# Side-chain changes in a minibinder against the acetylase RimI

The binder covers a mixed surface on the ribosomal protein S18 acetylase RimI from Eubacteriales: a helix rich in glutamate, the segment leading into it, and neighbouring strands bearing aliphatic and aromatic side chains. All structures and binding outcomes described here are predicted, not measured.

Target sequence: MIIKKATGDDLQEILDLQYMAYQSEAKLFNDPDIPPLKQTLPEVYSEYEKGILLKALNEDGKIVGSVRAVCNDDTAYIGKLIVHPDWQRKGIGTRLLLEIEQLCQRERCELFTSTRSTGNIKLYERLGYVSFKETAVNDELRFVYLEKSCR

Starting sequence of the 93-residue minibinder: HNYSPNMKIFLQVLPDNIAEQFLKIIDKYGALEEFEEALELFHQSFETNDPKERARLSAEALSKIDEIIAGMTKAEKKVMRVAVVFYLNFPSY

Here is the predicted structure of the unmutated complex.
């Protein structure tokens, strides 16, 4: 398994992986219209051009994981950590997160996830992230924000 | 200020320091109305069930934002771009 920066030619494959990886979250929220399932290729291109986008490749050269970040001031804002369902629980998510933290070279890393995504929260806490803020979107949806000193 | 519903949601999802910086920049350049037009295009993009129309509307919104920020400093453009990334990643209703 190899991790490297994505190229423009990778973005549709990454977006297709995103749609697959977020099906379980859509089910968790009973909402087929969550933003990761509606993101467009122009929007992915914008993130690619303005930030850092990584891909994880299996031995056949297929993209099985991805992560993104944008940076401002002292903070790297990390998001869209995804792993193909058939490749989960193999440390790919951990490697992607650690690699993008290193590439961003920022003093602070920040991310957010649903409070219902307890597996994601445990992963982030294990990697040194500490929750610092929650935001209620509605009665059924809350996000927790986590931060880590990355330098 | 009396912000549109789309602008209120946009500001709500931002980190506080990003929201504060964003508002100063918008005021400095008098860009509030133009930016709200871009937010309306993103809203329309999110609401349509046609993937081609969704991509067209989001591309139009991104192009409008690029035009709005074209004369800004590099630091100001970065704040604007980070703010847009936060908005596009936050669930909307």
């Amino acid at each position: 398994m190899i991790i490297k920066k994505a190229t423009g030619d990778d973005l549709q494959e990454i977006l297709d992986l995103q749609y697959m990886a977020y099906q379980s979250e859509a089910k968790l929220f009973n909402d087929p219209d969550i933003p990761p399932l509606k993101q467009t290729l122009p929007e992915v291109y914008s993130e690619y051009e303005k930030g850092i986008l990584l891909k994880a490749l299996n031995e056949d050269g297929k993209i099985v994981g991805s992560v993104r970040a944008v940076c401002n001031d002292d903070t790297a804002y990390i998001g869209k950590l995804i792993v193909h369902p058939d490749w989960q629980r193999k440390g790919i998510g951990t490697r992607l997160l650690l690699e993008i933290e290193q590439l961003c070279q920022r003093e602070r890393c920040e991310l957010f996830t649903s409070t219902r995504s307890t597996g994601n929260i445990k992963l982030y806490e294990r990697l040194g992230y500490v929750s610092f803020k929650e935001t209620a979107v509605n009665d059924e949806l809350r996000f927790v924000y986590l931060e880590k000193s990355c330098r | 200020h009396n912000y549109s519903p789309n602008m209120k949601i946009f500001l709500q999802v931002l980190p506080d320091n990003i929201a504060e910086q964003f508002l100063k920049i918008i005021d400095k350049y008098g860009a509030l109305e133009e930016f709200e037009e871009a937010l309306e295009l993103f809203h329309q993009s999110f609401e349509t069930n046609d993937p081609k129309e969704r991509a067209r509307l989001s591309a139009e919104a991104l192009s409008k934002i690029d035009e709005i920020i074209a004369g800004m400093t590099k630091a100001e453009k970065k704040v604007m771009r980070v703010a847009v990334v936060f908005y596009l990643n936050f669930p909307s209703y």

Binder helices 3 and 4 lie along the target between Pro35 and Ser46, while helix 5 reaches the target's strands at Val70, Tyr77, Val137 and Phe143. Each variant makes one change to the parent sequence, meaning the best design so far.

## Q21H

If Q21H were made, binding would probably be compromised. Gln21, in binder helix 2, only grazes target Asn72 and Asp73, yet histidine leaves the complex without a reliable model. Such marginal contacts do not explain the loss, and glutamine stays.

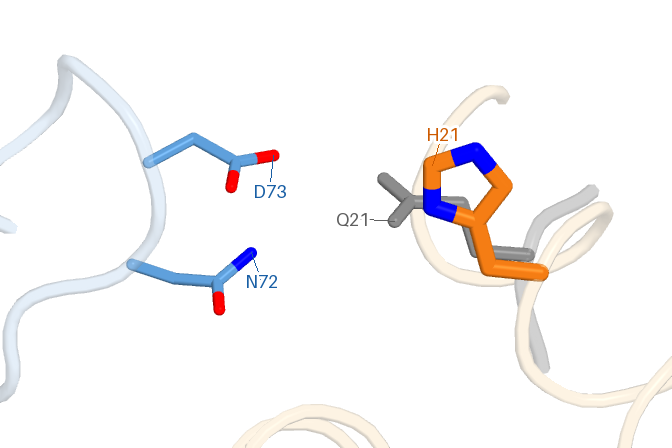
Q21H near target Asn72 and Asp73, with the old side chain in gray, the new in orange and target residues in blue. In every panel, a dashed line is a polar contact in that particular model; the description keeps to bonds found in a majority of the models.

## R54S

The R54S variant is predicted to engage the target less strongly than the parent sequence. Arg54, in binder helix 4, rests against target Lys38 and Thr40 despite sharing the lysine's charge. Serine yields no dependable placement of the binder, suggesting that the long side chain's packing outweighs the repulsion. Arginine is retained.

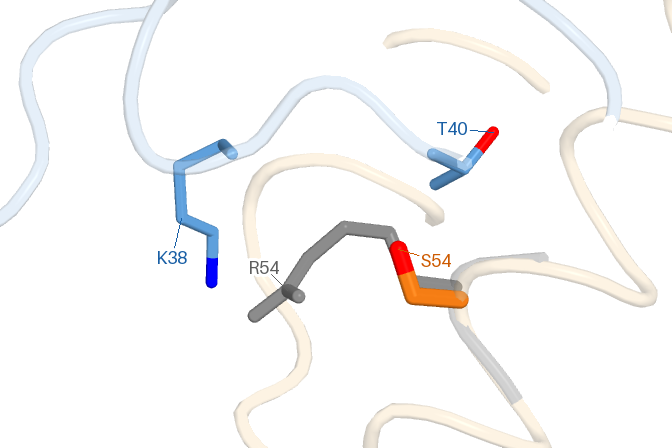
R54S beside target Lys38 and Thr40.

## L62R

Following L62R, the complex is expected to be less stable. Leu62, in binder helix 4, lies against target Pro42, Glu43 and Ser46. With arginine the binding arrangement is uncertain, perhaps because a long, charged side chain fits poorly against this helix face. The change is dropped.

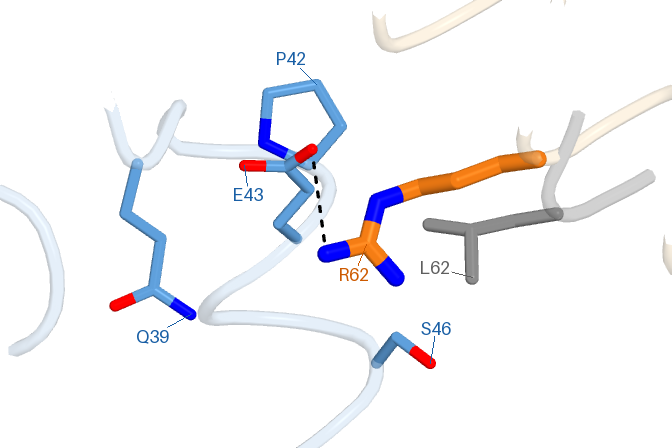
L62R with target Gln39, Pro42, Glu43 and Ser46.

## F46R

As for F46R, the binder is predicted to hold the target far more tightly. Phe46, in binder helix 3, contacts target Pro35 and Lys38, with a backbone hydrogen bond to the latter. Arginine keeps that bond and forms a salt bridge with target Glu43, which plausibly supplies the gain. F46R enters the parent sequence.

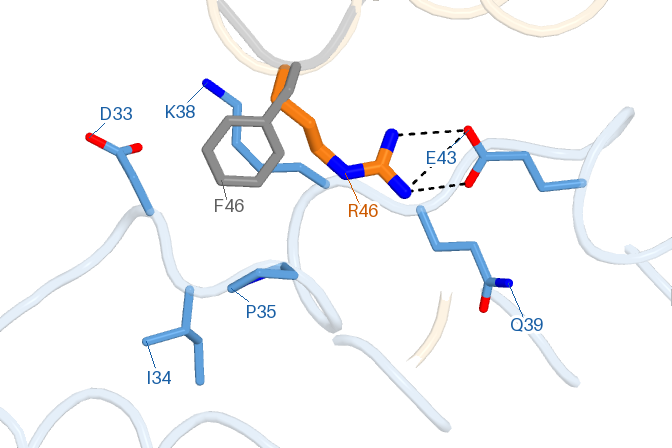
F46R with target Pro35, Lys38, Glu43 and nearby residues.

## S58E

With S58E, binding would probably be severely compromised. Ser58, in binder helix 4, nestles against target Thr40 and Glu43 and hydrogen-bonds to both. Glutamate gives no trustworthy model; it likely crowds the site and puts a negative charge beside Glu43 in place of a hydrogen-bond donor. Serine stays.

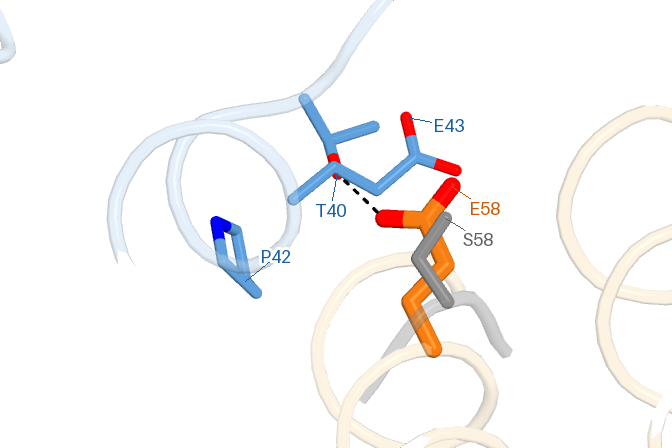
S58E beside target Thr40, Pro42 and Glu43.

## P15Y

The P15Y variant is computed to engage the target less strongly than the parent sequence. Pro15, in a binder loop, touches target Tyr77, and tyrosine extends this contact to Glu110 and Tyr145. The wider reach does not account for the loss, which may reflect the removal of proline's restraint on the loop. Proline is kept.

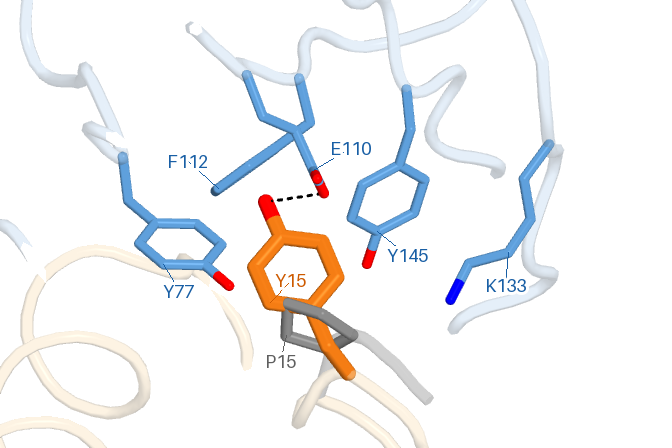
P15Y among target Tyr77, Glu110, Phe112, Lys133 and Tyr145.

## F86I

Following F86I, the modelled complex is more stable. Phe86, in binder helix 5, contacts target Tyr77 and Phe112, whereas isoleucine keeps only Tyr77. Meanwhile binder Lys78 gains a hydrogen bond to the backbone of target Cys71 and no longer sits near the like-charged target Arg106. The smaller side chain may let the helix settle better, and F86I is carried forward.

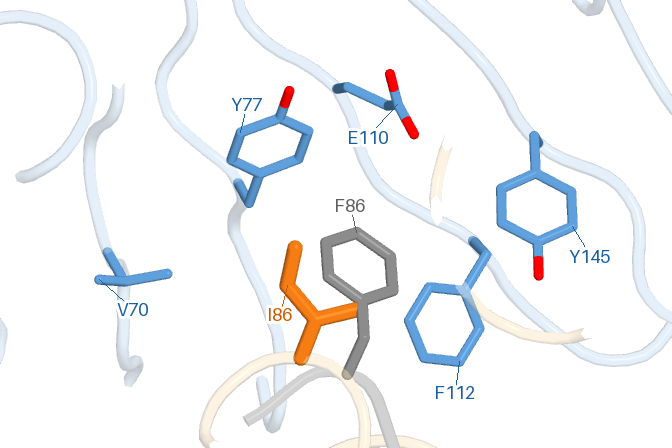
F86I with target Val70, Tyr77, Glu110, Phe112 and Tyr145.

## A59L

As for A59L, predicted binding is much like that of the parent sequence. At this site in binder helix 4, alanine and leucine both rest on target Pro42. The extra bulk finds no new partner, and alanine remains.

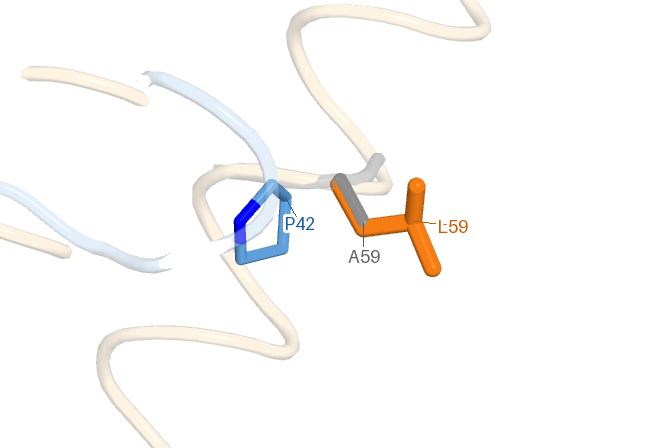
A59L beside target Pro42.

## P91L

If P91L were made, binding would probably be greatly improved. Pro91, late in binder helix 5, contacts target Pro36, Phe112 and Phe143, while leucine merely brushes Pro35. The binder shifts, bringing its Asn89 against target Phe112 and its Ser92 into packing and hydrogen bonding with target Gln39. Binder Gln12, Val13 and Asp16 lose their respective contacts with target Thr135, Tyr145 and Lys133.

The benefit therefore seems indirect: removing proline may free the end of the helix to seat differently. P91L joins the parent sequence.

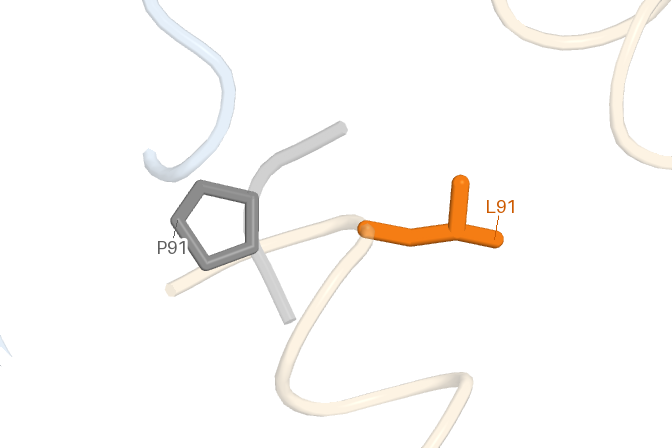
P91L, with the old binder superimposed on the new pose and no target residue near enough to draw.

## N17S

The N17S variant is predicted to engage the target about as strongly as the parent sequence. Asn17, in binder helix 2, skims target Asp73, and serine has no persistent partner. Binder Tyr93 also loses contact with target Phe112. Position 17 appears peripheral, and the change is not adopted.

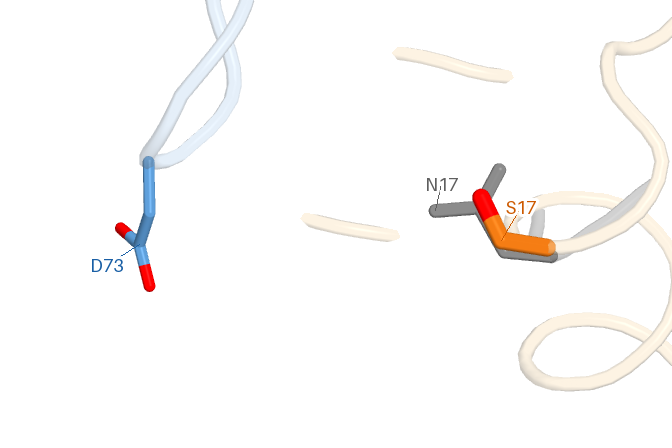
N17S near target Asp73.

## K78L

Following K78L, the computed complex is about equally stable. In binder helix 5, leucine gives up the lysine's hydrogen bond to target Cys71 and only lightly meets Cys71, Asn72 and Asp73. Binder Tyr93 leaves target Phe112, but binder Gln12 reaches target Thr135, and target Lys50 gains a salt bridge with binder Asp66 and packing with binder Val84. These effects may cancel. Lysine stays.

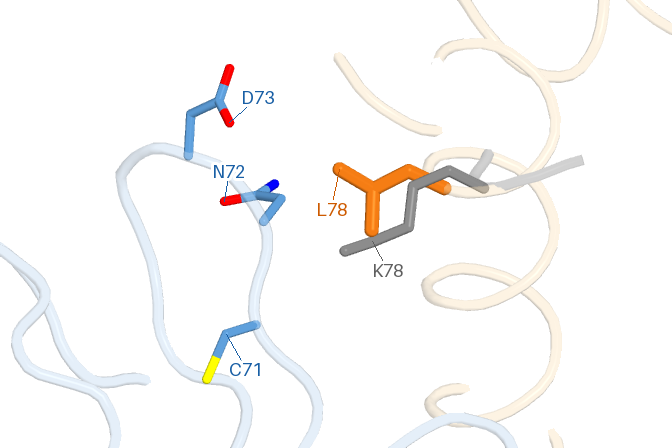
K78L beside target Cys71, Asn72 and Asp73.

## F42Y

In the case of F42Y, expected binding is essentially that of the parent sequence. Phe42, in binder helix 3, leans on target Glu43, and tyrosine adds a hydrogen bond to it. Among other adjustments, binder Ser58 loses its own bond to Glu43, so one donor may simply replace another. The change is set aside.

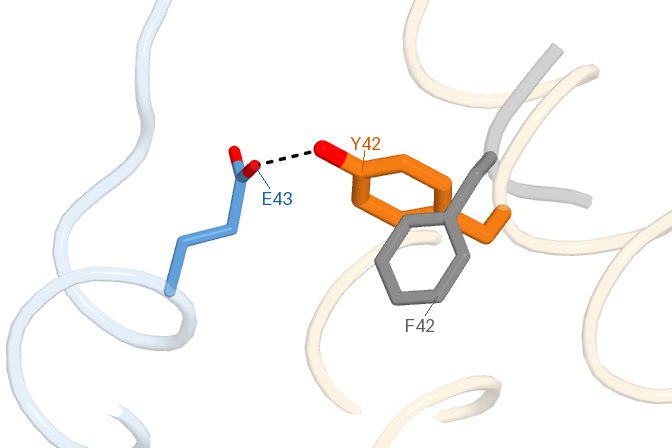
F42Y beside target Glu43.

## F35Y

If F35Y were made, binding would probably be unaffected. Neither ring at this position in binder helix 3 maintains contact with the target, so the hydroxyl has no evident role at the interface. Phenylalanine remains.

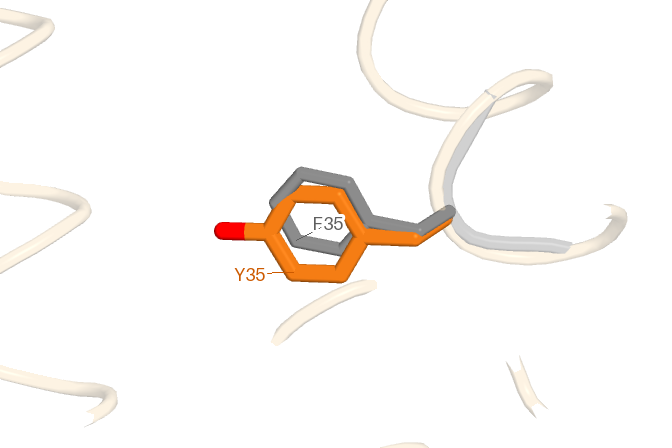
F35Y, with no target residue near enough to draw.

## L88W

The L88W variant is predicted to engage the target far less strongly than the parent sequence. Leu88, in binder helix 5, fits against target Glu43 and Glu47, whereas tryptophan makes only glancing contact with Glu47 and Lys80. Binder Val85 also loses target Glu47, although binder Arg46 gains a hydrogen bond to the backbone of target Lys38. The indole is probably too bulky here, and leucine is kept.

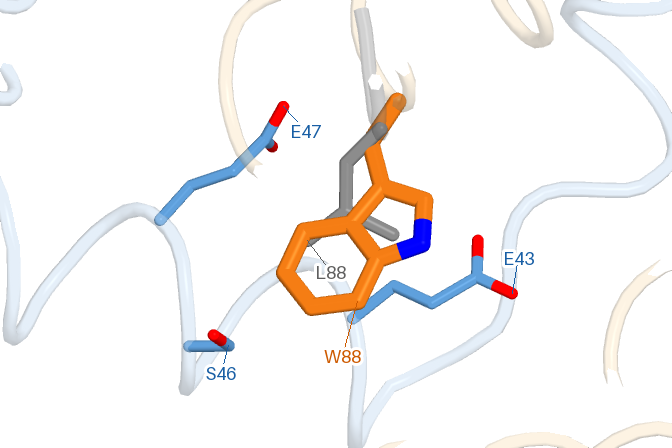
L88W with target Glu43, Ser46 and Glu47.

## L62I

Following L62I, the modelled complex is about as stable as before. Isoleucine preserves the contacts of binder helix 4 with target Pro42, Glu43 and Ser46. Taken with L62R, this suggests that the site suits a medium-sized aliphatic residue of either shape. Leucine stays.

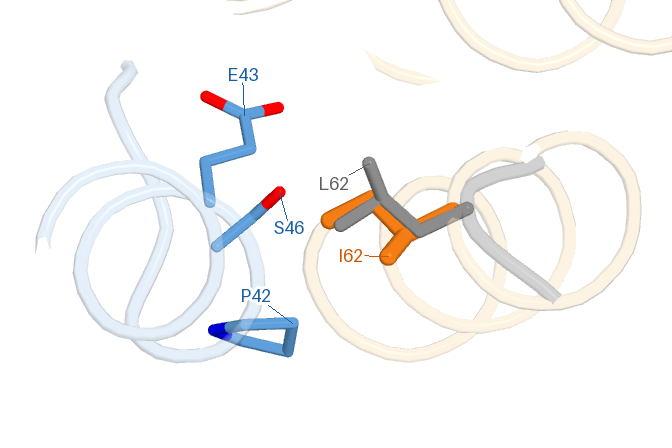
L62I with target Pro42, Glu43 and Ser46.

## F42I

As for F42I, the binder is expected to hold the target much as the parent sequence does. Isoleucine in helix 3 scarcely reaches target Glu43, against which the ring lies, and binder Ser58 again loses its bond to that glutamate. A salt bridge between binder Asp66 and target Lys50, also seen with F42Y, may compensate. The ring seems dispensable, but the parent sequence is unchanged.

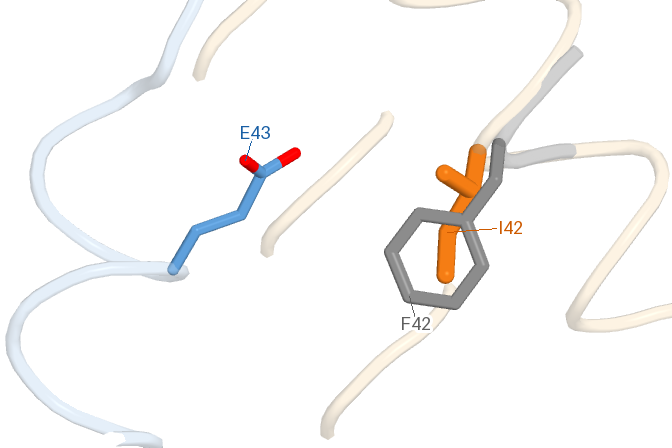
F42I beside target Glu43.

## F90L

With F90L, binding would probably be much the same. Leucine in binder helix 5 covers target Val137 and Phe143 as phenylalanine does, while binder Tyr93 trades target Phe112 for Ser114. This hydrophobic patch apparently needs no aromatic partner. The change is not carried forward.

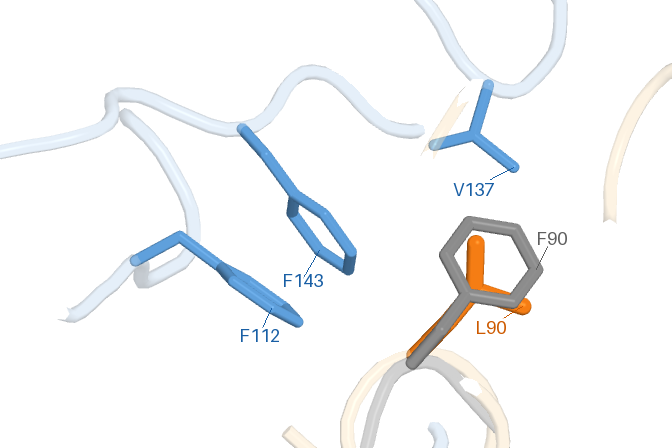
F90L with target Phe112, Val137 and Phe143.

## The resulting design

The best design combines F46R, F86I and P91L. It is predicted to bind far better than the starting sequence, and its interface is modelled with confidence.

Final sequence: HNYSPNMKIFLQVLPDNIAEQFLKIIDKYGALEEFEEALELFHQSRETNDPKERARLSAEALSKIDEIIAGMTKAEKKVMRVAVVIYLNFLSY

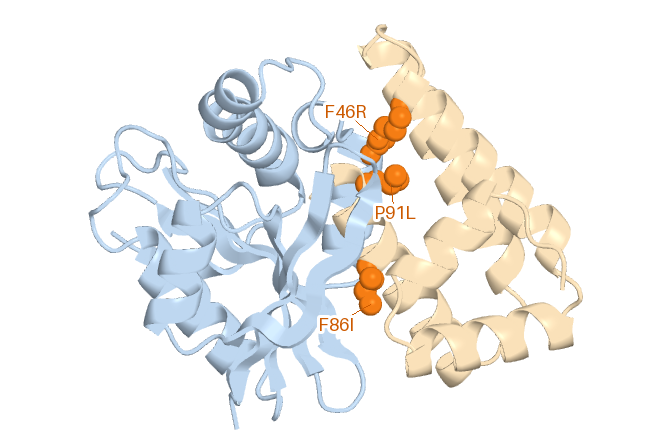
The final complex, with the target pale blue, the binder pale orange and side chains that differ from the start as orange spheres.

## What RimI asks of a binder

Around target Glu43, the predictions favor complementary charge and a close fit. On the binder this means arginine at 46 for the salt bridge, a small hydrogen-bonding serine at 58, leucine or isoleucine at 62, and leucine at 88, with the long Arg54 lying against target Lys38 and Thr40.

Over the target's strands, they favor proline at binder position 15, isoleucine over phenylalanine at 86, and either phenylalanine or leucine at 90. Leucine is preferred to proline at 91, apparently for how its neighbours then sit. In the final model, binder Ser92 hydrogen-bonds to target Gln39 and Lys80, and binder Tyr93 bonds to target Tyr22 and Glu25 amid hydrophobic packing, though neither position is varied.

The tested changes at binder positions 17, 35, 42, 59 and 78 make little predicted difference. The models disfavor glutamate at 58 and tryptophan at 88 most strongly, followed by tyrosine at 15, histidine at 21, serine at 54 and arginine at 62.